# Designing a nanobody against a cystatin domain-containing protein

The target is a cystatin domain-containing protein from Artiodactyla.

Target sequence: MTRLWGTYQLLLALLVALVAGQHAHKDTDKVLWELKNVSSSSGNVKQCLWFAMQEYNKDSEDKFFFQVVKVLRVQMQVTDRLEYFIDAEISRTNCRKLPNSNENCVVKNTSKLEKRQMCTFCVGALPWHGYFTVMKKQCVDI

Starting nanobody sequence: QVQLVESGGGLVQAGGSLRLSCAASGSIISFFIMGWYRQAPGKQRELVAAIFPAGSIVYADSVKGRFTLSRDNAKNTVYLQMNSLKPEDTAVYYCNVNDDDKYWGQGTQVTVSS

Folding the sequences together gives this model.
Amino acid sequence: MTRLWGTYQLLLALLVALVAGQHAHKDTDKVLWELKNVSSSSGNVKQCLWFAMQEYNKDSEDKFFFQVVKVLRVQMQVTDRLEYFIDAEISRTNCRKLPNSNENCVVKNTSKLEKRQMCTFCVGALPWHGYFTVMKKQCVDI
Amino acid sequence: QVQLVESGGGLVQAGGSLRLSCAASGSIISFFIMGWYRQAPGKQRELVAAIFPAGSIVYADSVKGRFTLSRDNAKNTVYLQMNSLKPEDTAVYYCNVNDDDKYWGQGTQVTVSS
Repeated sequence: MTRLWGTYQLLLALLVALVAGQHAHKDTDKVLWELKNVSSSSGNVKQCLWFAMQEYNKDSEDKFFFQVVKVLRVQMQVTDRLEYFIDAEISRTNCRKLPNSNENCVVKNTSKLEKRQMCTFCVGALPWHGYFTVMKKQCVDI
Repeated sequence: QVQLVESGGGLVQAGGSLRLSCAASGSIISFFIMGWYRQAPGKQRELVAAIFPAGSIVYADSVKGRFTLSRDNAKNTVYLQMNSLKPEDTAVYYCNVNDDDKYWGQGTQVTVSS
């Protein structure tokens, strides 16, 4: 019996292979400005966003972890990989960054530590290979 | 490199309207955060409105409901429609593209008289 999620991933993998084959043969733009809206609840989107937030927190000089508050919009295009464009609001938690990262970070307070940002993350993904890369992350304070 | 050309500023009476434009060259703006910041004398530069690659728009609380940001990808331009202007909206308005401080316009003065 085939899982529906597994079928979806197989179809995406086949689409990536098709586009990559066309790109190698043709010199055209990828698919190539055709961004499609996708659900923020998709498993691939959750993995991309999780990965992007790990990179964000690792690169941040802030003493506290940030986490996603909400996802506003997600678009995807297919090249030789999946490329997700994720608009998300993130917020500082009350969890300090520590050498041992065993702590839970859940914050929904109007404390003086509140800092919110609106971010865009562009994440390239081959989820069936477990490969993710943050191609771009940009944020503005809100 | 990206060049930004701002226009549309000026002097207007309170309650009036202005429309700011920011045309970009050298890059496709739909792949970047693009928007407007403003700076009044003696104050820090603050975000007014920004549009994100996936199409989300954010506004500062002080302008929400009065200002409207839009993007024309074909002209590589963003517009800020400012309605119901107040004297406290008086500032130099800067267009911004790409990362935080990478590409700024020269600024356009908006002055709202009472």

All structures and binding effects described here come from computation, and none has been measured.

## I33F, N98L and D99L

In the starting binder, our first template, I33 in CDR1 rests against target T120, Q138 and V140, while N98 and D99 in CDR3 only graze Q138. With the template as the baseline, I33F, N98L and D99L sharply lower predicted affinity.

The mutant cannot be placed reliably on the target. Phenylalanine may be too bulky at 33, or the leucines may suit the polar target Q138 poorly.

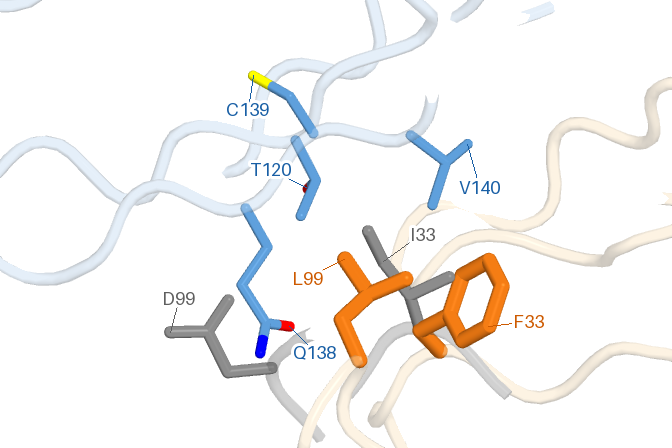
Binder substitutions I33F and D99L, with old side chains in gray, new ones in orange and target T120, Q138, C139 and V140 in blue. Each close-up shows one of several predicted models, with close polar atoms joined by dashes; a bond that most other predictions lack is treated as absent in the text.

## I33W, F52L, P53A and S56M

Here I33W joins F52L, P53A and S56M in CDR2. Binder F52 lies against target D87, M118, C119 and V140, and binder P53 against target T120. Binder S56 touches target L72 and hydrogen-bonds to D87. The predicted outcome for binding is a steep decline.

No dependable complex emerges. Methionine lacks the serine hydroxyl that suits an aspartate, and tryptophan may crowd its neighbors.

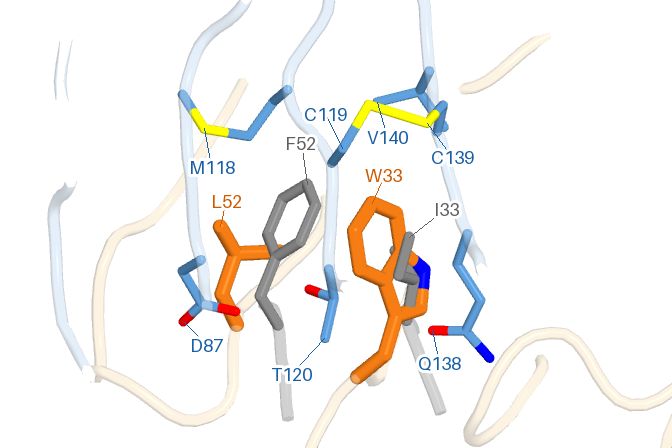
I33W and F52L near target D87, M118, T120, Q138 and V140.

## F31P, P53Q, S56R and N98L

Binder F31, in CDR1, contacts target F85 and makes a backbone hydrogen bond to target K136. With F31P, P53Q, S56R and N98L, computed affinity falls a long way.

The binding geometry is uncertain. Proline restricts the backbone and has no amide hydrogen, so it might disturb the link to target K136, though the other substitutions could matter as much.

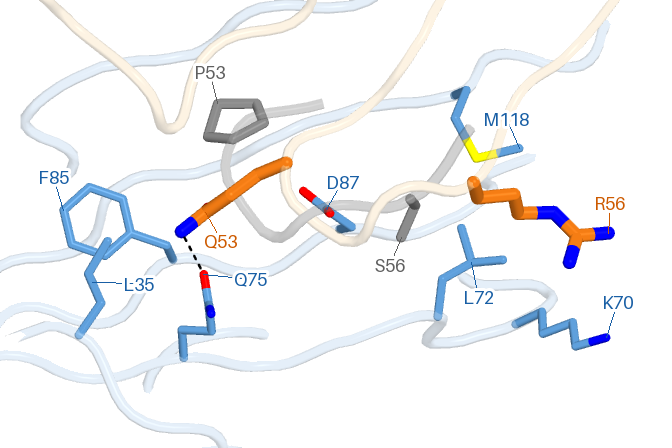
P53Q and S56R near target L72, Q75, F85, D87 and M118.

## I33Y and F52I

Binder I33 and F52 both touch target V140, and this mutant moves the aromatic ring from position 52 to 33. I33Y with F52I greatly weakens predicted binding.

There is no trustworthy pose to inspect, but the two positions may need different shapes despite sharing a neighbor.

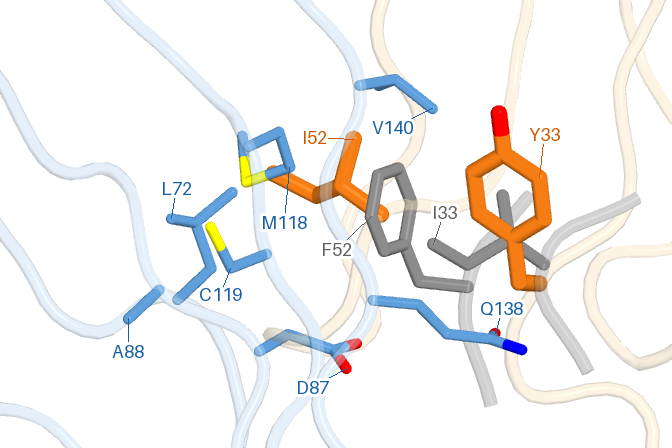
F52I and I33Y, laid onto the template's pose, near target D87, M118, Q138 and V140.

## F32E, P53Q and D99L

Binder F32 in CDR1 brushes target K136, binder P53 meets target T120, and binder D99 skims target Q138. The short version for F32E, P53Q and D99L: much worse binding is expected.

A glutamate near a lysine could form a salt bridge, yet no convincing complex appears. Losing the proline may loosen CDR2 enough to outweigh any attraction.

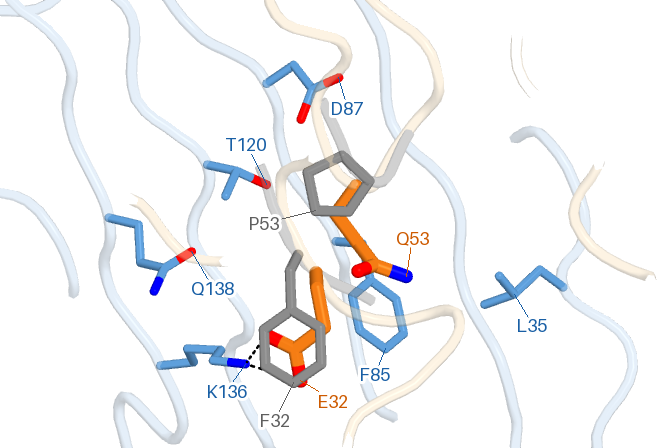
P53Q and F32E near target F85, D87, T120, K136 and Q138.

## F32Y, I33L and A54G

Two conservative CDR1 substitutions accompany one at binder A54, which sits against target R73, Q75 and D87 and bonds to D87 through its backbone. Relative to the template, F32Y, I33L and A54G lower modelled affinity substantially.

The mutant's placement is unresolved. Glycine removes a packing methyl group and adds flexibility, while leucine branches differently from isoleucine; either could spoil the fit.

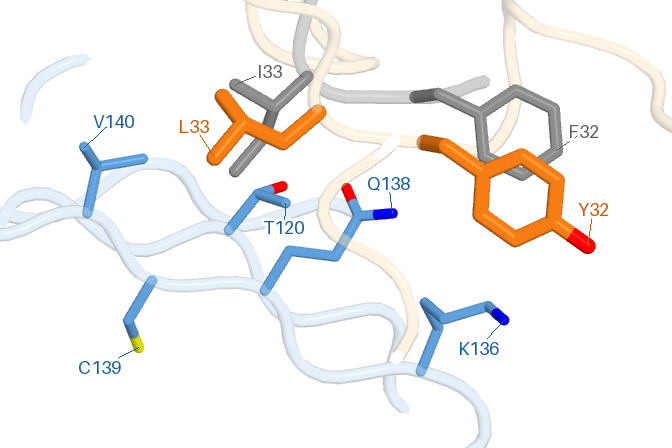
I33L and F32Y near target T120, K136, Q138 and V140.

## F32Y, F52L, A54V and I57T

The starting binder now receives F32Y, F52L, A54V and I57T. Its F32 lightly touches target K136, its F52 and A54 both meet target D87, and its I57 in CDR2 has no lasting contact. The predicted outcome for binding is an improvement, and this mutant becomes the template.

V54 keeps alanine's contacts and also reaches target F85, a plausible hydrophobic gain. L52 retains target D87 and M118 but gives up C119 and V140. Y32 and T57 add no contacts. Elsewhere, binder L47 now meets target I142, and binder D99 meets target V140. No substitution can be credited alone.

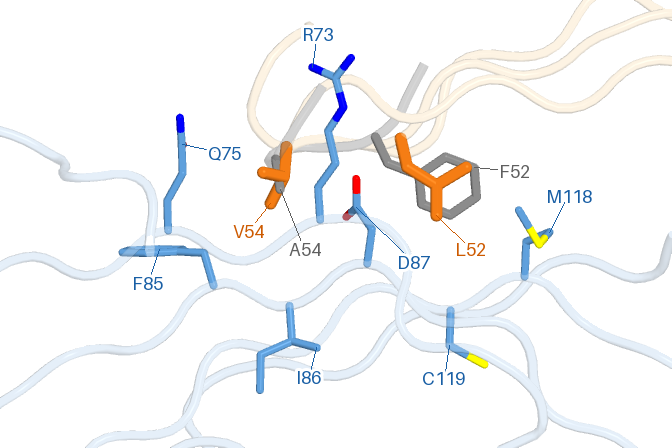
A54V and F52L near target R73, Q75, F85, D87 and M118.

## P53D, V54I and N98V

In the new template, P53 touches target T120, V54 covers the patch around target F85, and N98 lies against target Q138 and hydrogen-bonds to it. With P53D, V54I and N98V, predicted affinity falls steeply.

No reliable pose results. Valine cannot offer asparagine's side-chain hydrogen bonds, the new aspartate may be repelled by target D87, and isoleucine may overfill position 54.

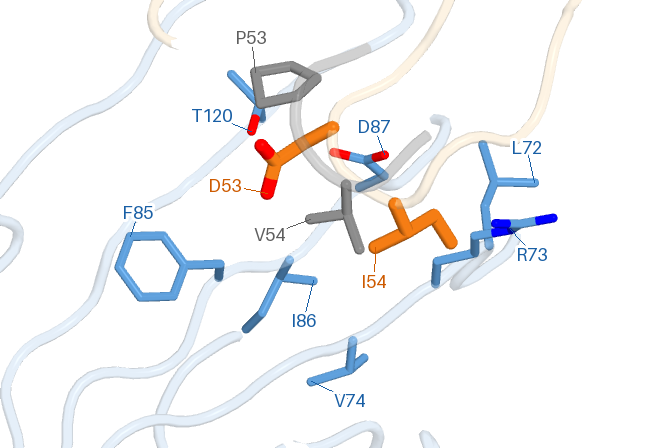
V54I and P53D, laid onto the template's pose, near target R73, F85, D87 and T120.

## Y32L, L52I, V54I and G55P

Binder Y32 grazes target K136. Binder L52, V54 and G55 all engage target D87, the glycine through a backbone hydrogen bond. Y32L, L52I, V54I and G55P severely weaken computed binding.

The new contacts cannot be assigned. Proline is a reasonable suspect, since its backbone cannot donate a hydrogen bond to the target aspartate.

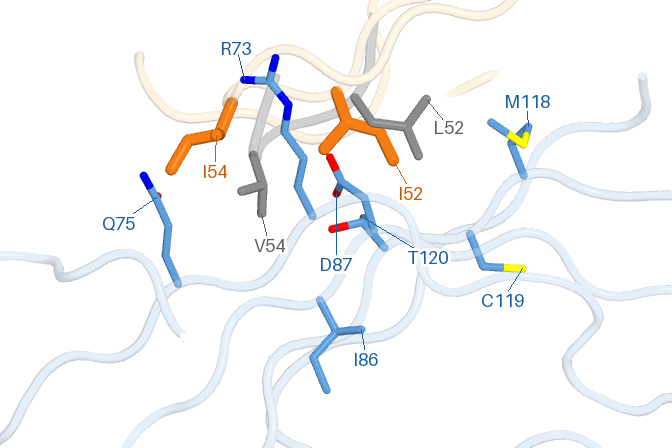
V54I and L52I, laid onto the template's pose, near target R73, Q75, D87 and M118.

## L52R, P53R and G55L

These CDR2 positions face target strands at D87, M118 and T120. The short version for L52R, P53R and G55L: far worse binding is predicted.

Although arginine could pair with target D87, the mutant finds no well-defined placement. Adjacent long, charged side chains and the loss of glycine may distort the loop.

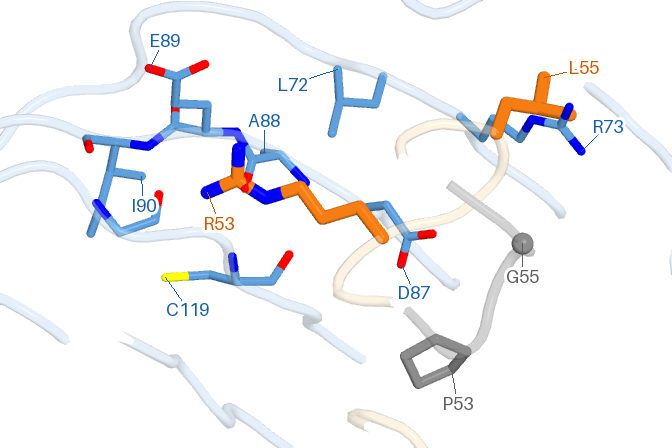
P53R and G55L, laid onto the template's pose, near target L72, R73, D87 and E89.

## Y32F and V54A

Two positions return to their starting residues: binder Y32, beside target K136, and binder V54, against target R73, Q75, F85 and D87. Taking the template as the baseline, Y32F and V54A greatly lower predicted affinity.

This time the complex is interpretable. F32 settles against target K136, while A54 keeps its backbone bond to target D87 but loses F85. That points to valine's extra packing as useful, although the missing tyrosine hydroxyl cannot be ruled out.

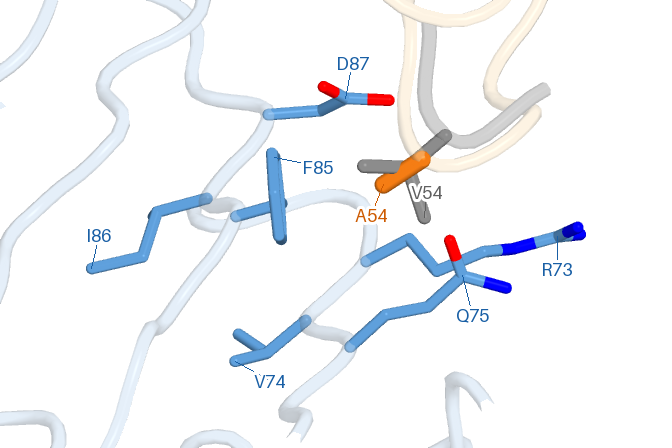
V54A near target R73, Q75, F85 and D87.

## F31L and Y32N

CDR1 receives F31L and Y32N. In the template, F31 holds target K136 by a backbone hydrogen bond alone, and Y32 scarcely reaches the same lysine. The computed outcome for binding is an improvement, so both substitutions enter the template.

L31 preserves the backbone bond, and N32 hydrogen-bonds to target K136 and Q138. Binder I33 and N98 gain backbone bonds to Q138, and binder L52 reaches target C119. Binder N98 loses its earlier bond to Q138, and binder D99 leaves target V140. A small amide at 32 probably suits these polar partners better than a ring, though F31L may contribute.

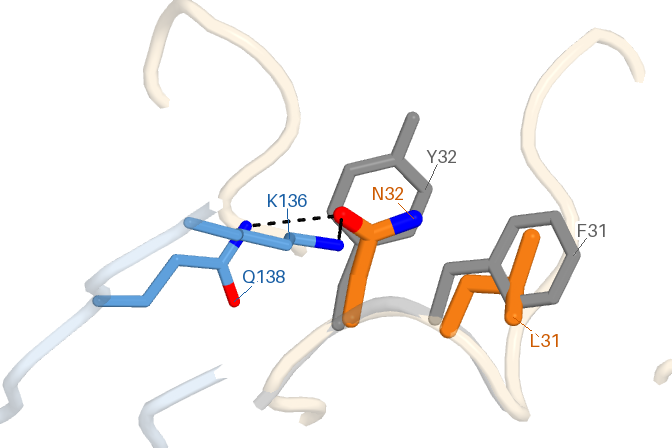
Y32N and F31L near target K136 and Q138.

## P53D and S56H

Binder P53 still rests on target T120, while binder S56 touches target L72 and bonds to D87 through both backbone and side chain. With P53D and S56H, expected affinity drops sharply.

The complex is no longer well defined. Histidine may be too large to reproduce serine's bonding, and aspartate trades a rigid ring for a negative charge near target D87.

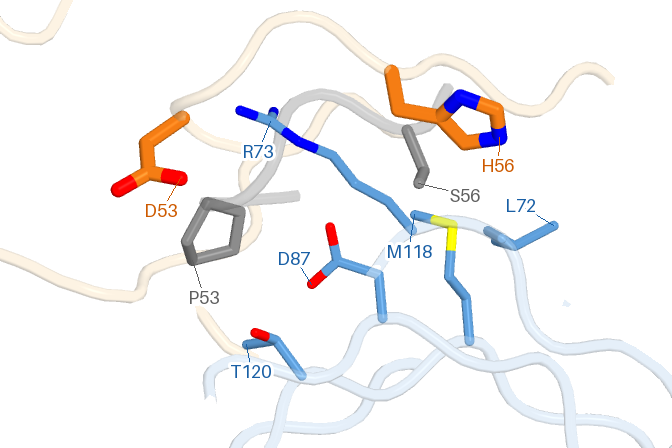
S56H and P53D near target L72, D87, M118 and T120.

## L31I, G55K, S56G and N98S

Each replaced residue makes a backbone hydrogen bond: L31 to target K136, G55 and S56 to target D87, and N98 to target Q138. L31I, G55K, S56G and N98S weaken predicted binding by a wide margin.

No credible pose shows which bonds survive. Removing the hydroxyl at 56 and shifting the glycine along the loop may undo the arrangement around target D87.

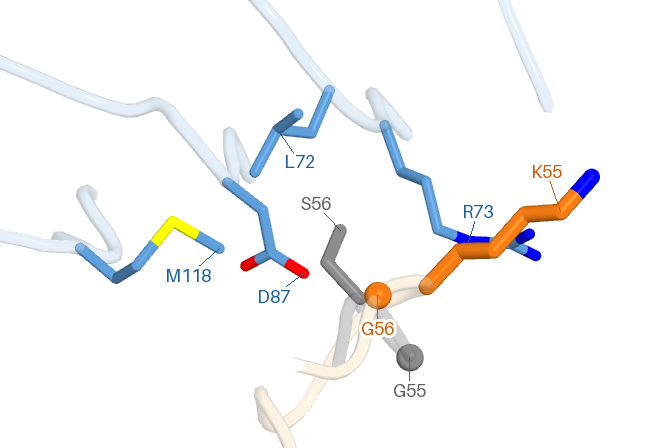
S56G and G55K, laid onto the template's pose, near target L72, R73, D87 and M118.

## L31I and V54A

Binder L31 bonds to target K136. Binder V54 now contacts target R73, V74, Q75, F85 and D87, with backbone bonds to R73 and D87. The short version for L31I and V54A: much poorer binding is expected.

Both positions keep their backbone bonds, but A54 loses target V74 and F85. Binder I33 loses its backbone bond to target Q138, and binder L52 and V58 part from target C119 and I142, respectively. Binder N98 gains packing and a hydrogen bond with Q138. Alanine at 54 again accompanies a large predicted loss, which strengthens the case for valine without isolating it.

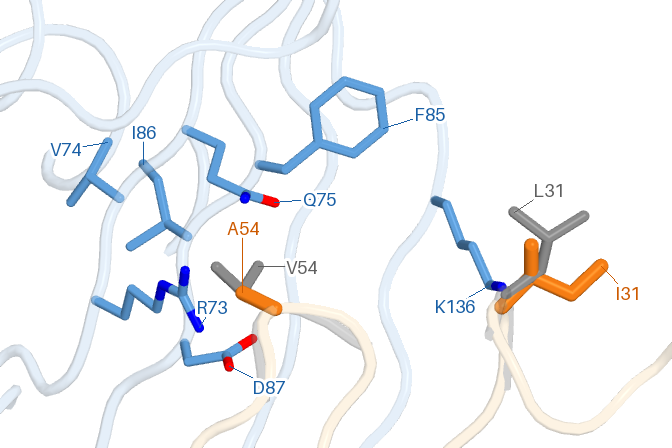
V54A and L31I near target R73, V74, F85, D87 and K136.

## V58Y, D100K and K102R

Binder V58 in CDR2 touches target M118 and I142, whereas binder D100 and K102 in CDR3 have no persistent contact. Compared with the template, V58Y, D100K and K102R raise predicted affinity, and all are kept.

Y58 has the same partners as valine, and its broader ring may cover them better. K100 and R102 still make no stable contact, but binder N98 gains a hydrogen bond to the backbone of target C139. The contacts do not reveal which substitution is responsible.

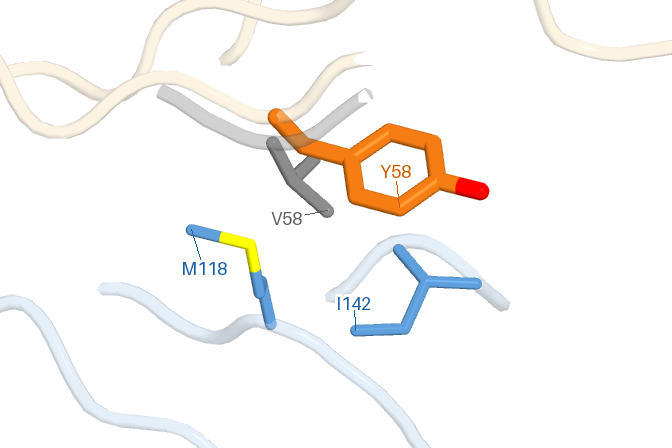
V58Y near target M118 and I142.

## The resulting design

This last mutant is the best overall, with far better predicted binding than the start and a confidently modelled interface. It carries F31L, F32N, F52L, A54V, I57T, V58Y, D100K and K102R.

Final sequence: QVQLVESGGGLVQAGGSLRLSCAASGSIISLNIMGWYRQAPGKQRELVAAILPVGSTYYADSVKGRFTLSRDNAKNTVYLQMNSLKPEDTAVYYCNVNDKDRYWGQGTQVTVSS

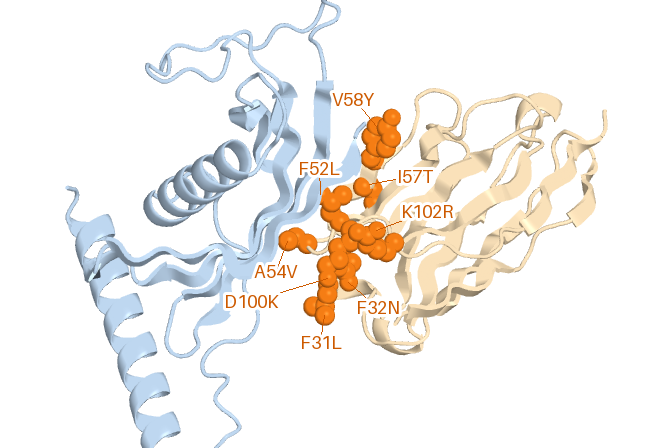
The final complex, with the target in pale blue, the binder in pale orange and side chains that differ from the start as orange spheres.

## What this target wants from a binder

The predictions favor a compact CDR2 that hydrogen-bonds to target D87 through the backbones of V54, G55 and S56 and the serine hydroxyl. Hydrophobic packing surrounds these bonds: leucine at 52 meets target M118 and C119, proline at 53 meets target T120, and tyrosine at 58 meets target M118 and I142. At 54 they favor valine, which reaches target V74 and F85 where alanine falls short.

Along the target strand from K136 to V140, they favor a backbone bond from binder L31, isoleucine at 33 for packing, and asparagines at 32 and 98 for hydrogen bonds to target K136, Q138 and C139.

They argue against shrinking binder V54, putting an aromatic ring at 33, adding bulk or charge at 53, 55 or 56, and making 98 hydrophobic. Because every mutant combines substitutions, these preferences are inferences from groups of changes.